The target is the antitoxin HicB from Microbacteriaceae, possibly a single domain of it. HicB proteins neutralize the toxin HicA in a bacterial toxin-antitoxin pair.

Target sequence: MIRKLEATAIRDGKWWFIQIPELDTVGQARRISEIDDAAHEVAALWLNVDPSEVEVSVTVLIPDDVKSLWSVANEQESTAREAVKEAARLRREAVRMLADRGITQRDSARLLGLSTQRVNQLTHS

The binder is a nanobody, a single antibody domain that meets its target mainly through three loops, CDR1, CDR2 and CDR3. Its residues are numbered here straight along the chain, not by an antibody scheme.

Starting binder sequence: QVQLQESGGGLVQAGGSLRLSCAASGIIFRFNIMAWYRQTPGKQRERIAIINQFGATNYVDSVKGRFTISRDDAKNTMYLQMNSLIPEDTAVYYCNLLELRGSGWVDFWGRGTQVTVSS

The predicted pose of the binder on its target:
């Protein structure tokens, strides 16, 4: 049976500082890409077991202000994507309403400030 | 280069106490782990206690409650307080230091100090 451990890692000066609370021990890595291996190595060392007998899941901590800003950016992008989808739906509806009134695609393009090609795309989308 | 020198070994009667010291020099990296091992003739070296730079420790069952590992970083010295000694504790005791150098550990060893417990 493989023992499963949880760890955290945070930037501390030039190093990533790793904590493994269940073992009451710590590790360190120079590069973020080395964190998982460093945590695994120190856990196996501390327990005095073969590395195949332990797994460590590491959560790398991001500064709260950076995390908040990143989250806001993602929310803004999601909102923009939904707004683009709704605009596309409304444009298709507008073109359809003009067609239902017997207005040609050429005349619809003039009315909406689009190319005839673009009106055709909206009609068939 | 890291160098380790043990001291404090010797002959002691069962039930007695000894304090081993390990003086370290040449430590370059911020994070290190220190440990005590012991070895009897014909057997593999056994880790008996380990301590990290924050004072967390771990012991094998055979010495728990009797041995205490500690470190004094101002003096770069690790200690092993051995109480309630029994003849089975007779061994050569080795100091070990592990330095993280990137993604790997590099270990260093002292020359050892003899502890003999007479009945």
């Amino acid at each position: 049976m493989i023992r499963k451990l949880e760890a955290t890692a945070i930037r501390d000066g030039k190093w990533w500082f790793i904590q493994i609370p269940e073992l009451d021990t710590v590790g360190q890595a120079r590069r973020i890409s080395e964190i998982d291996d460093a945590a695994h190595e120190v856990a196996a060392l501390w327990l005095n077991v073969d590395p195949s007998e332990v797994e460590v899941s590491v959560t790398v901590l991001i500064p709260d202000d950076v995390k908040s800003l990143w989250s806001v950016a993602n929310e803004q992008e999601s909102t923009a994507r939904e707004a683009v989808k709704e605009a596309a739906r409304l444009r298709r509806e507008a073109v359809r309403m003009l067609a239902d009134r017997g207005i040609t695609q050429r005349d619809s393009a003039r009315l909406l400030g689009l190319s005839t090609q673009r009106v055709n795309q909206l009609t068939h989308s | 280069q890291v160098q380790l020198q043990e001291s404090g070994g010797g002959l002691v009667q069962a039930g007695g106490s000894l304090r081993l010291s390990c003086a370290a020099s040449g430590i370059i990296f911020r994070f290190n782990i220190m440990a005590w091992y012991r070895q009897t003739p014909g057997k593999q070296r056994e880790r008996i206690a380990i301590i990290n730079q924050f004072g967390a420790t771990n012991y094998v069952d055979s010495v728990k409650g009797r041995f205490t590992i500690s470190r004094d970083d101002a003096k770069n010295t690790m200690y092993l307080q051995m109480n309630s000694l029994i003849p089975e504790d007779t061994a050569v005791y080795y100091c070990n230091l592990l330095e993280l150098r990137g993604s790997g550990w590099v270990d260093f060893w002292g020359r050892g100090t003899q502890v003999t417990v007479s009945s």

The site lies where a strand of the target runs near a helix. The strand supplies D24, T25, V26, G27 and Q28. The helix supplies E34, D37, A38, E41, V42, L45, W46 and L47, with N48 in the loop just after it. It is a mixed surface: V42, L45 and W46 are greasy, D24, E34, D37 and E41 are negatively charged, and Q28 and T25 are polar. Structures and outcomes alike were computed by models; nothing here was measured at the bench. For the starting binder, the model gave no placement on the target that could be trusted, so its contacts could not be read.

The first variant carried I50->V/N52->R, both in CDR2. With I50->V/N52->R introduced, the predicted affinity of the binder for the target fell. The first substitution only trimmed a greasy side chain; the second replaced a small neutral amide with a long, positively charged one. The bulk or charge of R52 may have been unwelcome, but neither binder had a reliable placement, and the pair was not separated. The starting binder remained the current lead.

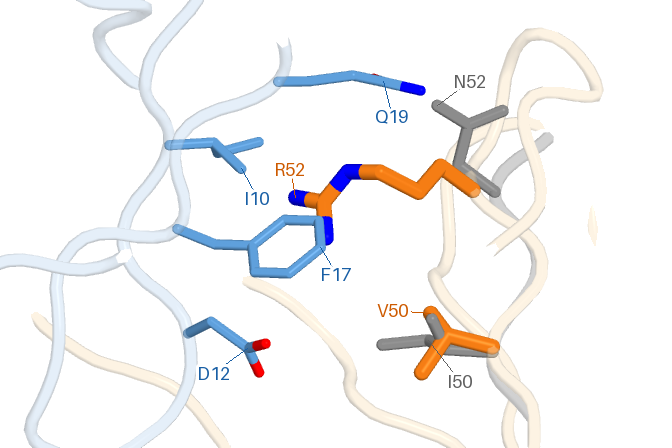
Close-up of I50->V/N52->R, with the old binder laid onto the new pose, old side chains in gray, new ones in orange, and the target's I10, D12, F17 and Q19 in blue. Only one of the repeated predictions is pictured each time, with dashes for its possible hydrogen bonds; the text goes by what most predictions agree on, which may be fewer bonds.

The next variant changed one CDR3 residue, L98->W. By prediction, L98->W likely left complex formation unaffected. Tryptophan is larger than leucine and aromatic, yet still greasy, which may be why so little changed. No dependable contacts were available to test that idea, and L98 stayed.

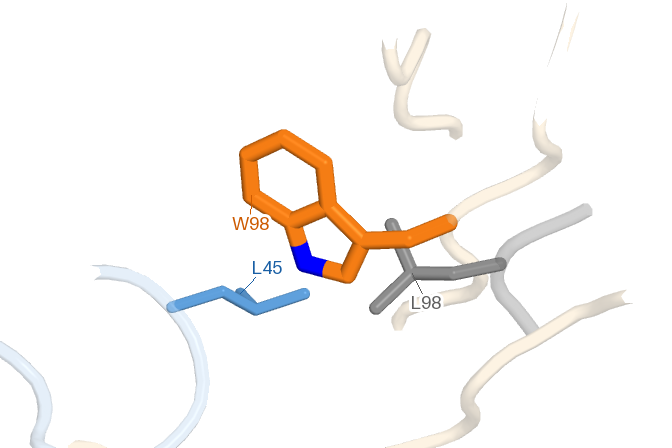
Close-up of L98->W, with the target's L45 drawn.

Then came I50->L/L100->P/G102->N, one substitution in CDR2 and two in CDR3. Predicted consequence of I50->L/L100->P/G102->N: weakened binding. I50->L kept the size and greasiness of the side chain. Proline at 100 was the more drastic change, since it stiffens the backbone, and that may have disturbed CDR3. With three substitutions together and no trustworthy placement, the blame could not be assigned. The lead was unchanged.

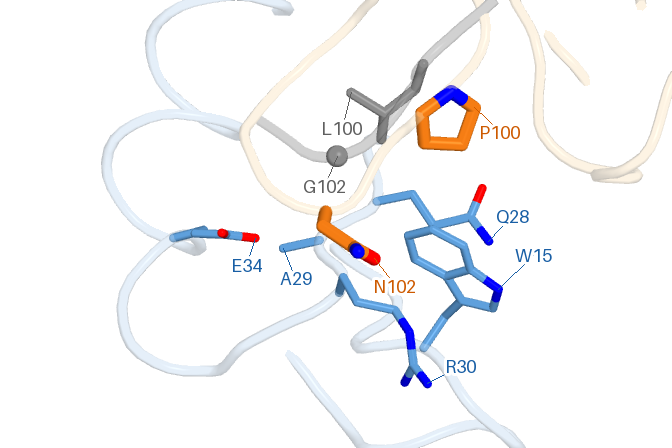
Close-up of L100->P and G102->N, with the target's W15, Q28, A29, R30 and E34 drawn.

The following variant carried F31->H in CDR1 and T57->Y in CDR2. The complex formed by the target and the binder bearing F31->H/T57->Y was predicted to be looser than with the current lead. Histidine is smaller and more polar than phenylalanine, while tyrosine is much larger than threonine. Either change could have mattered, and the contacts, still unresolved, did not say which. Both were dropped.

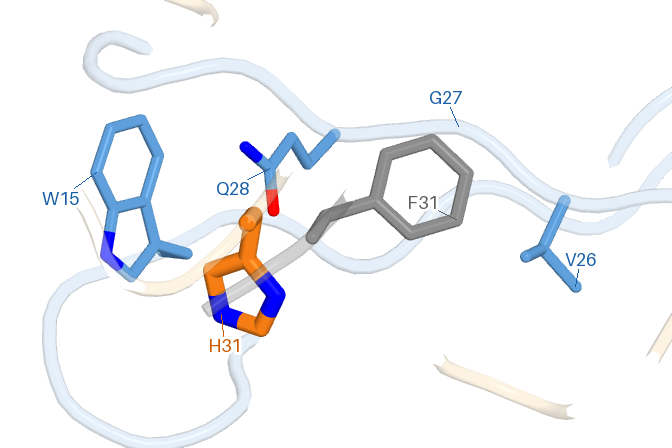
Close-up of F31->H, with the target's W15, V26, G27 and Q28 drawn.

The next variant placed two arginines, N58->R in CDR2 and G104->R in CDR3. With N58->R/G104->R, predicted binding came out stronger than for the current lead. Now a placement could be read. R58 lay against the target's W46, though it also sat near R3, a target residue of the same charge. R104 made no lasting contact. A plausible reason for the gain is that the long R58 side chain could cover the broad face of W46, where a short asparagine would cover less. Still, the two arginines arrived together, so R104 could not be ruled out as a contributor. Both were carried forward in the new lead.

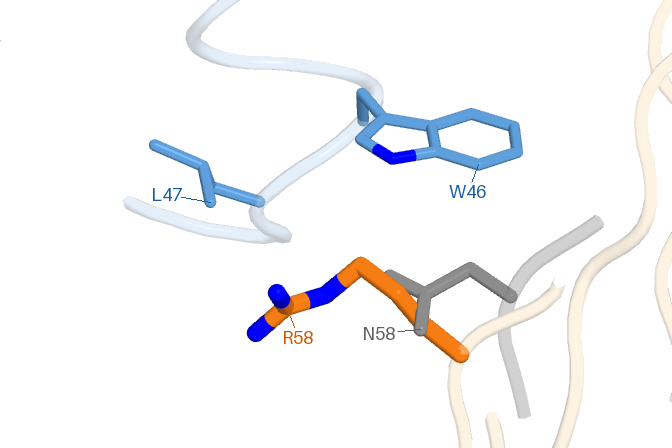
Close-up of N58->R, with the target's W46 and L47 drawn.

On that lead, I33->F in CDR1 was combined with W105->F in CDR3. With I33->F/W105->F introduced, the predicted affinity of the binder for the target rose. I33 had rested on W46 alone; F33 reached V42, L45 and W46. At 105, phenylalanine kept all three of tryptophan's neighbors, E41, V42 and L45. Elsewhere, I50 gained L45, F54 gained F17, and N52 exchanged a hydrogen bond to the backbone of D24 for one to T25. R58 no longer sat close to R3, while L100 lost its contact with G27. The wider greasy contact of F33 probably helped, but the pair was not split. Both phenylalanines joined the lead.

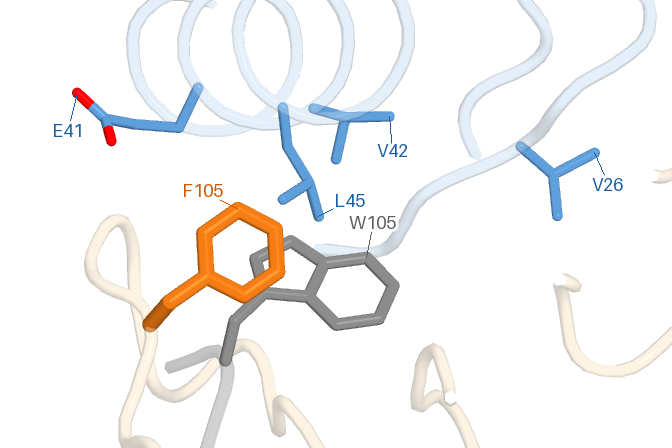
Close-up of W105->F, with the target's V26, E41, V42 and L45 drawn.

Next came A56->T in CDR2 with S103->A in CDR3. A56->T/S103->A likely left complex formation unaffected, according to the prediction. A56 had touched W46; T56 kept that contact and added D24. S103 had touched D37; A103 touched E34, D37 and A38. These are small side chains exchanged for small side chains, which may explain why the extra contacts brought no visible gain. The lead stayed as it was, without either substitution.

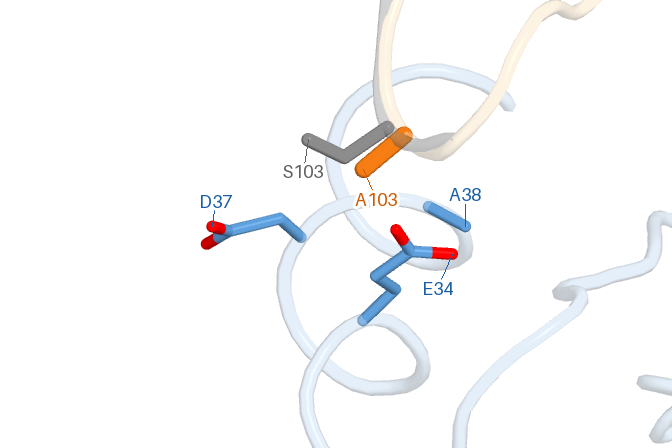
Close-up of S103->A, with the target's E34, D37 and A38 drawn.

The next variant paired F31->S in CDR1 with L100->R in CDR3. Predicted consequence of F31->S/L100->R: severely weakened binding. In the lead, F31 lay on the target's V26 and Q28, and L100 made light contact with Q28, A38 and V42. In the variant, no reliable placement survived. Serine is too small to replace the surface of phenylalanine, and arginine puts a charge where a greasy side chain had been; either loss, or both, could be responsible. Neither was kept.

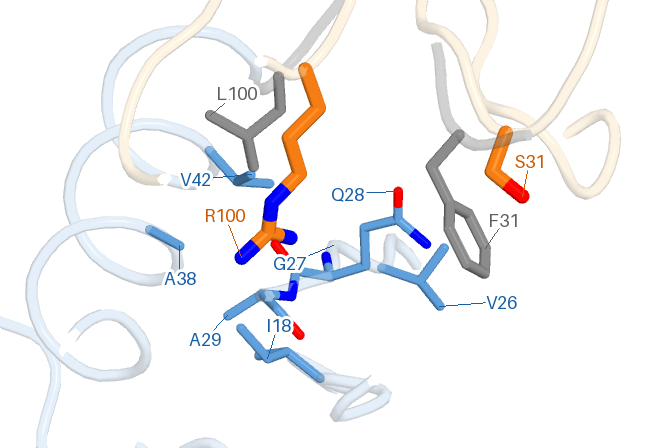
Close-up of L100->R and F31->S, with the variant laid onto the earlier design's pose and the target's I18, V26, G27, Q28, A29, A38 and V42 drawn.

Then N52->H/T57->K in CDR2 was joined by F105->K in CDR3. The complex formed by the target and the binder bearing N52->H/T57->K/F105->K was predicted to be far looser than with the current lead. H52 still touched W46 and now T25, but the hydrogen bond to T25 was gone. K57, like T57 before it, only grazed W46. K105 formed a salt bridge with the target's E41 but gave up the contacts with V42 and L45, while L100 gained V42. The likeliest reading is that one charge pair did not repay the lost greasy contact at 105, although the change at 52 may have added to the damage. The lead stood.

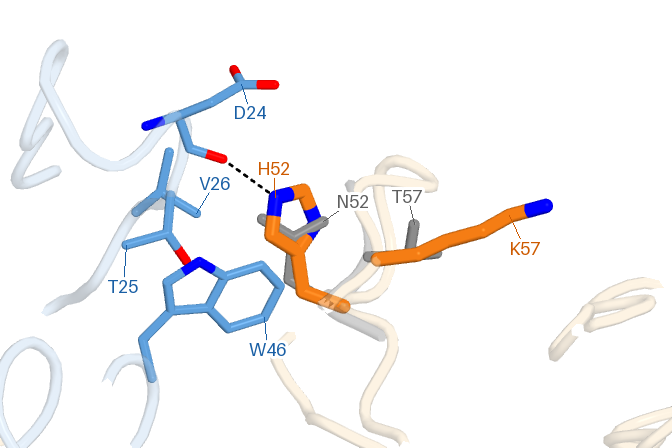
Close-up of N52->H and T57->K, with the target's D24, T25, V26 and W46 drawn.

A56->T returned in the next variant, this time with R101->E in CDR3. With A56->T/R101->E, predicted binding came out about equal to the current lead. T56 again touched both D24 and W46. At 101, the charge was reversed, but neither arginine nor glutamate held a lasting contact with the target, which fits the lack of effect. Neither substitution was carried forward.

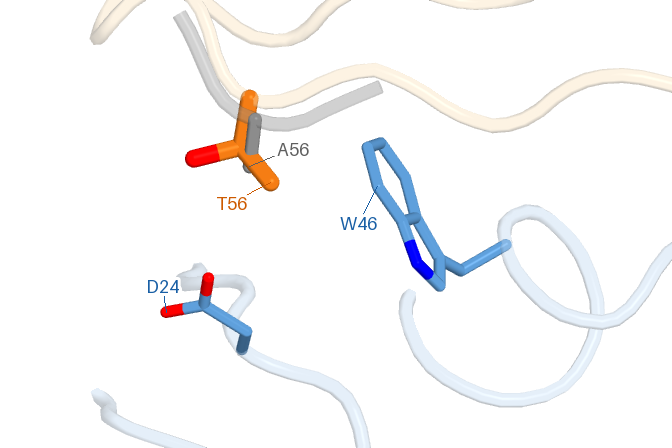
Close-up of A56->T, with the target's D24 and W46 drawn.

Two CDR3 positions changed next, L100->Y/S103->R. With L100->Y/S103->R introduced, the predicted affinity of the binder for the target fell. Y100 lay on Q28 but lost the light contacts with A38 and V42. R103 lost its hold on D37 and only brushed E34 and E41, despite their opposite charge. The larger side chains perhaps fitted less well in this part of the interface, but the two effects could not be told apart. L100 and S103 stayed in the lead.

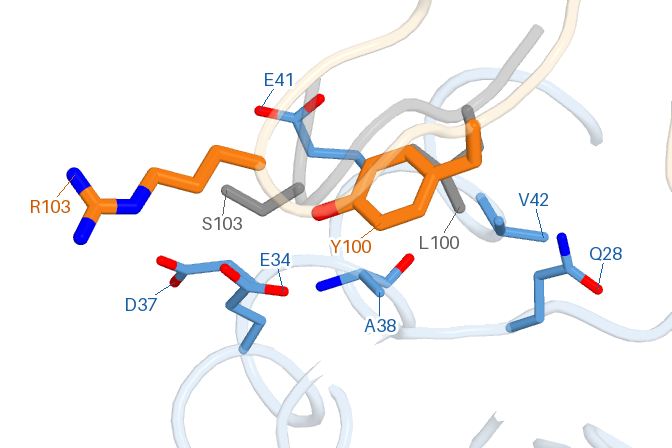
Close-up of L100->Y and S103->R, with the target's Q28, E34, D37, A38, E41 and V42 drawn.

The next variant carried F54->L/A56->T in CDR2 and S103->A in CDR3. F54->L/A56->T/S103->A likely favored complex formation, by prediction. L54 kept the contact with V26 but gave up F17. T56 again met D24 and W46, and A103 kept D37. The same A56->T/S103->A pair had made no clear difference on this very lead, so the improvement points to F54->L, alone or in concert with the other two. A compact leucine may simply suit V26 better than a bulky ring. All three substitutions entered the new lead.

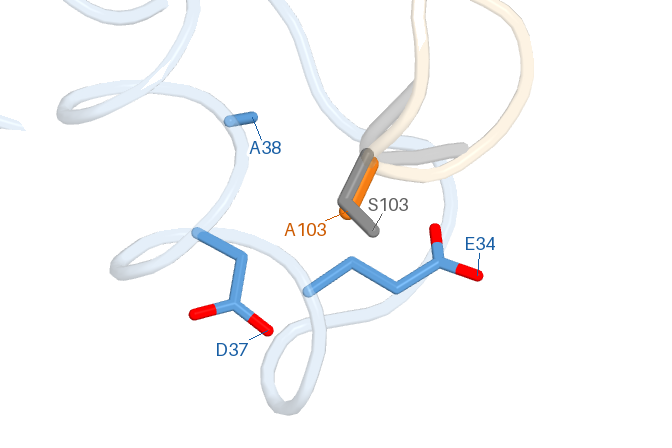
Close-up of S103->A, with the target's E34, D37 and A38 drawn.

L100->K was then tested alone. Predicted consequence of L100->K: severely weakened binding. L100 had rested on A38; K100 instead formed a salt bridge with E41. Meanwhile I50 lost L45 and A103 lost D37. Here the result belongs to one substitution, and the probable lesson is that a favorable charge pair did not make up for losing a greasy side chain. Leucine remained at 100.

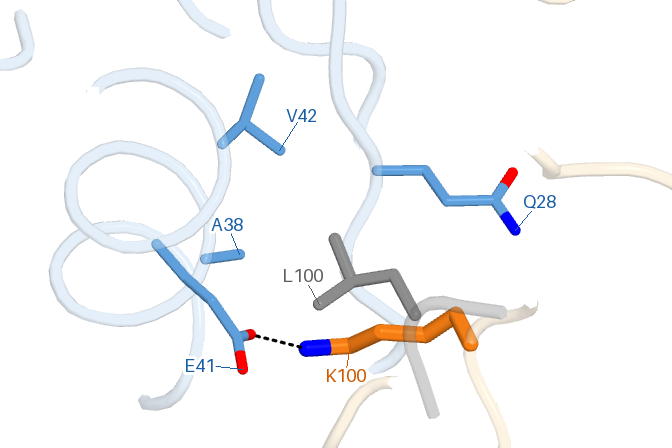
Close-up of L100->K, with the target's Q28, A38, E41 and V42 drawn.

The following variant combined F31->Y in CDR1, Q53->I in CDR2 and F105->Y in CDR3. The complex formed by the target and the binder bearing F31->Y/Q53->I/F105->Y was predicted to be looser than with the current lead. F31 had covered F17, V26, G27 and Q28; Y31 only skimmed Q28. I53 settled on V26, which Q53 had hardly met. Y105 kept E41 and V42, with a hydrogen bond from its backbone to E41, but lost L45. L100 gained Q28 and R104 gained E41. The added hydroxyls may have sat poorly in greasy surroundings, at 31, at 105 or at both. None of the three was kept.

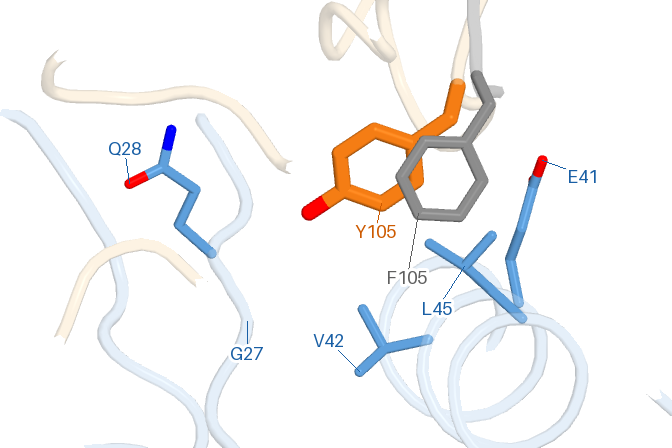
Close-up of F105->Y, with the target's G27, Q28, E41, V42 and L45 drawn.

F29->S, in CDR1, was also tested alone. With F29->S, predicted binding came out stronger than for the current lead. Neither F29 nor S29 held a lasting contact with the target, so the contacts at this position do not explain the gain. Changes appeared elsewhere: N32 gained a hydrogen bond to Q28, L100 gained one to Q28 through its backbone, and L54 gained D24, while F31 lost Q28 and I50 lost L45. An indirect effect on the loops is possible but unproven. S29 was carried forward.

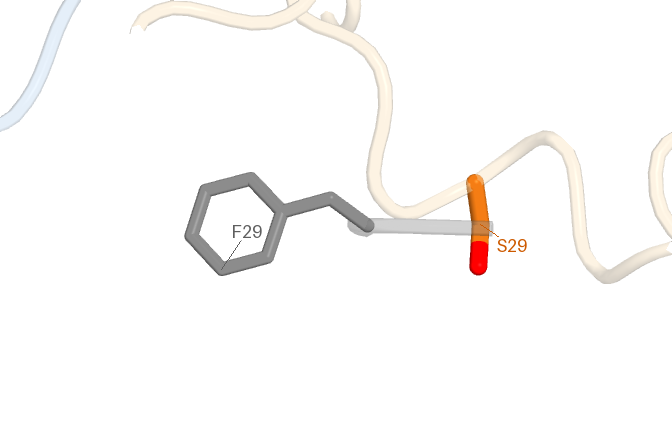
Close-up of F29->S, with the old binder laid onto the new pose and no target residue close enough to be drawn.

This variant was the best of the series, and its predicted binding was far stronger than the starting binder's. Relative to the start it carries F29->S, I33->F, F54->L, A56->T, N58->R, S103->A, G104->R and W105->F.

Final binder sequence: QVQLQESGGGLVQAGGSLRLSCAASGIISRFNFMAWYRQTPGKQRERIAIINQLGTTRYVDSVKGRFTISRDDAKNTMYLQMNSLIPEDTAVYYCNLLELRGARFVDFWGRGTQVTVSS

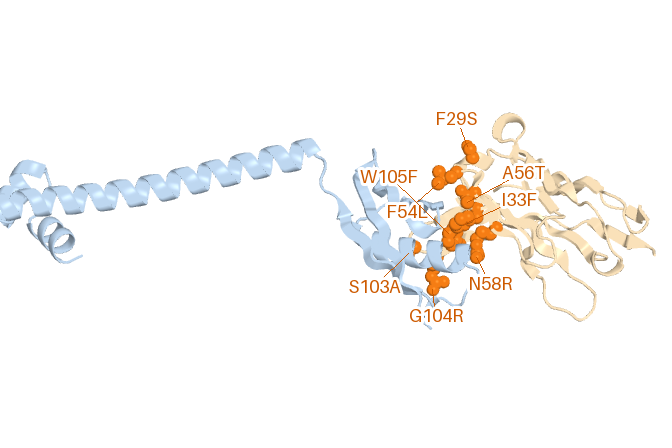
The whole final complex, with the target in pale blue, the binder in pale orange, and the side chains that differ from the start shown as orange spheres.

What does this target want from a binder, as far as the predictions go? They favor a greasy center facing the helix. In the final model, F33 covers V42, L45 and W46, F105 covers E41, V42 and L45, and L98 and I50 add contacts with L45 and W46. At 105, an aromatic ring without a hydroxyl looks the safer choice: lysine and tyrosine both appeared in weaker variants, though always in company.

Position 100 favors leucine. Proline, arginine, tyrosine and lysine all accompanied losses, and lysine did so alone. Its salt bridge with E41 is a warning against trading greasy contact for charge here.

Around the greasy center, the predictions favor polar groups that meet the strand and the end of the helix. N52 bonds to T25 and the backbone of D24, T56 bonds to D24, and N32 bonds to Q28. The side chains of R47, in the framework, and R58 bond to the backbone near W46. Keeping N52 is prudent, since arginine and histidine there both came with losses, never tested alone. Compact side chains suit 54, where leucine meets D24 and V26, and 103, where alanine meets D37.

Some doubts remain. Every replacement of F31 accompanied a loss, but never alone, and F31 has no lasting contact in the final model. R104 arrived with R58, so its own value is unknown. And S29 shows that a residue can matter in the predictions without touching the target at all.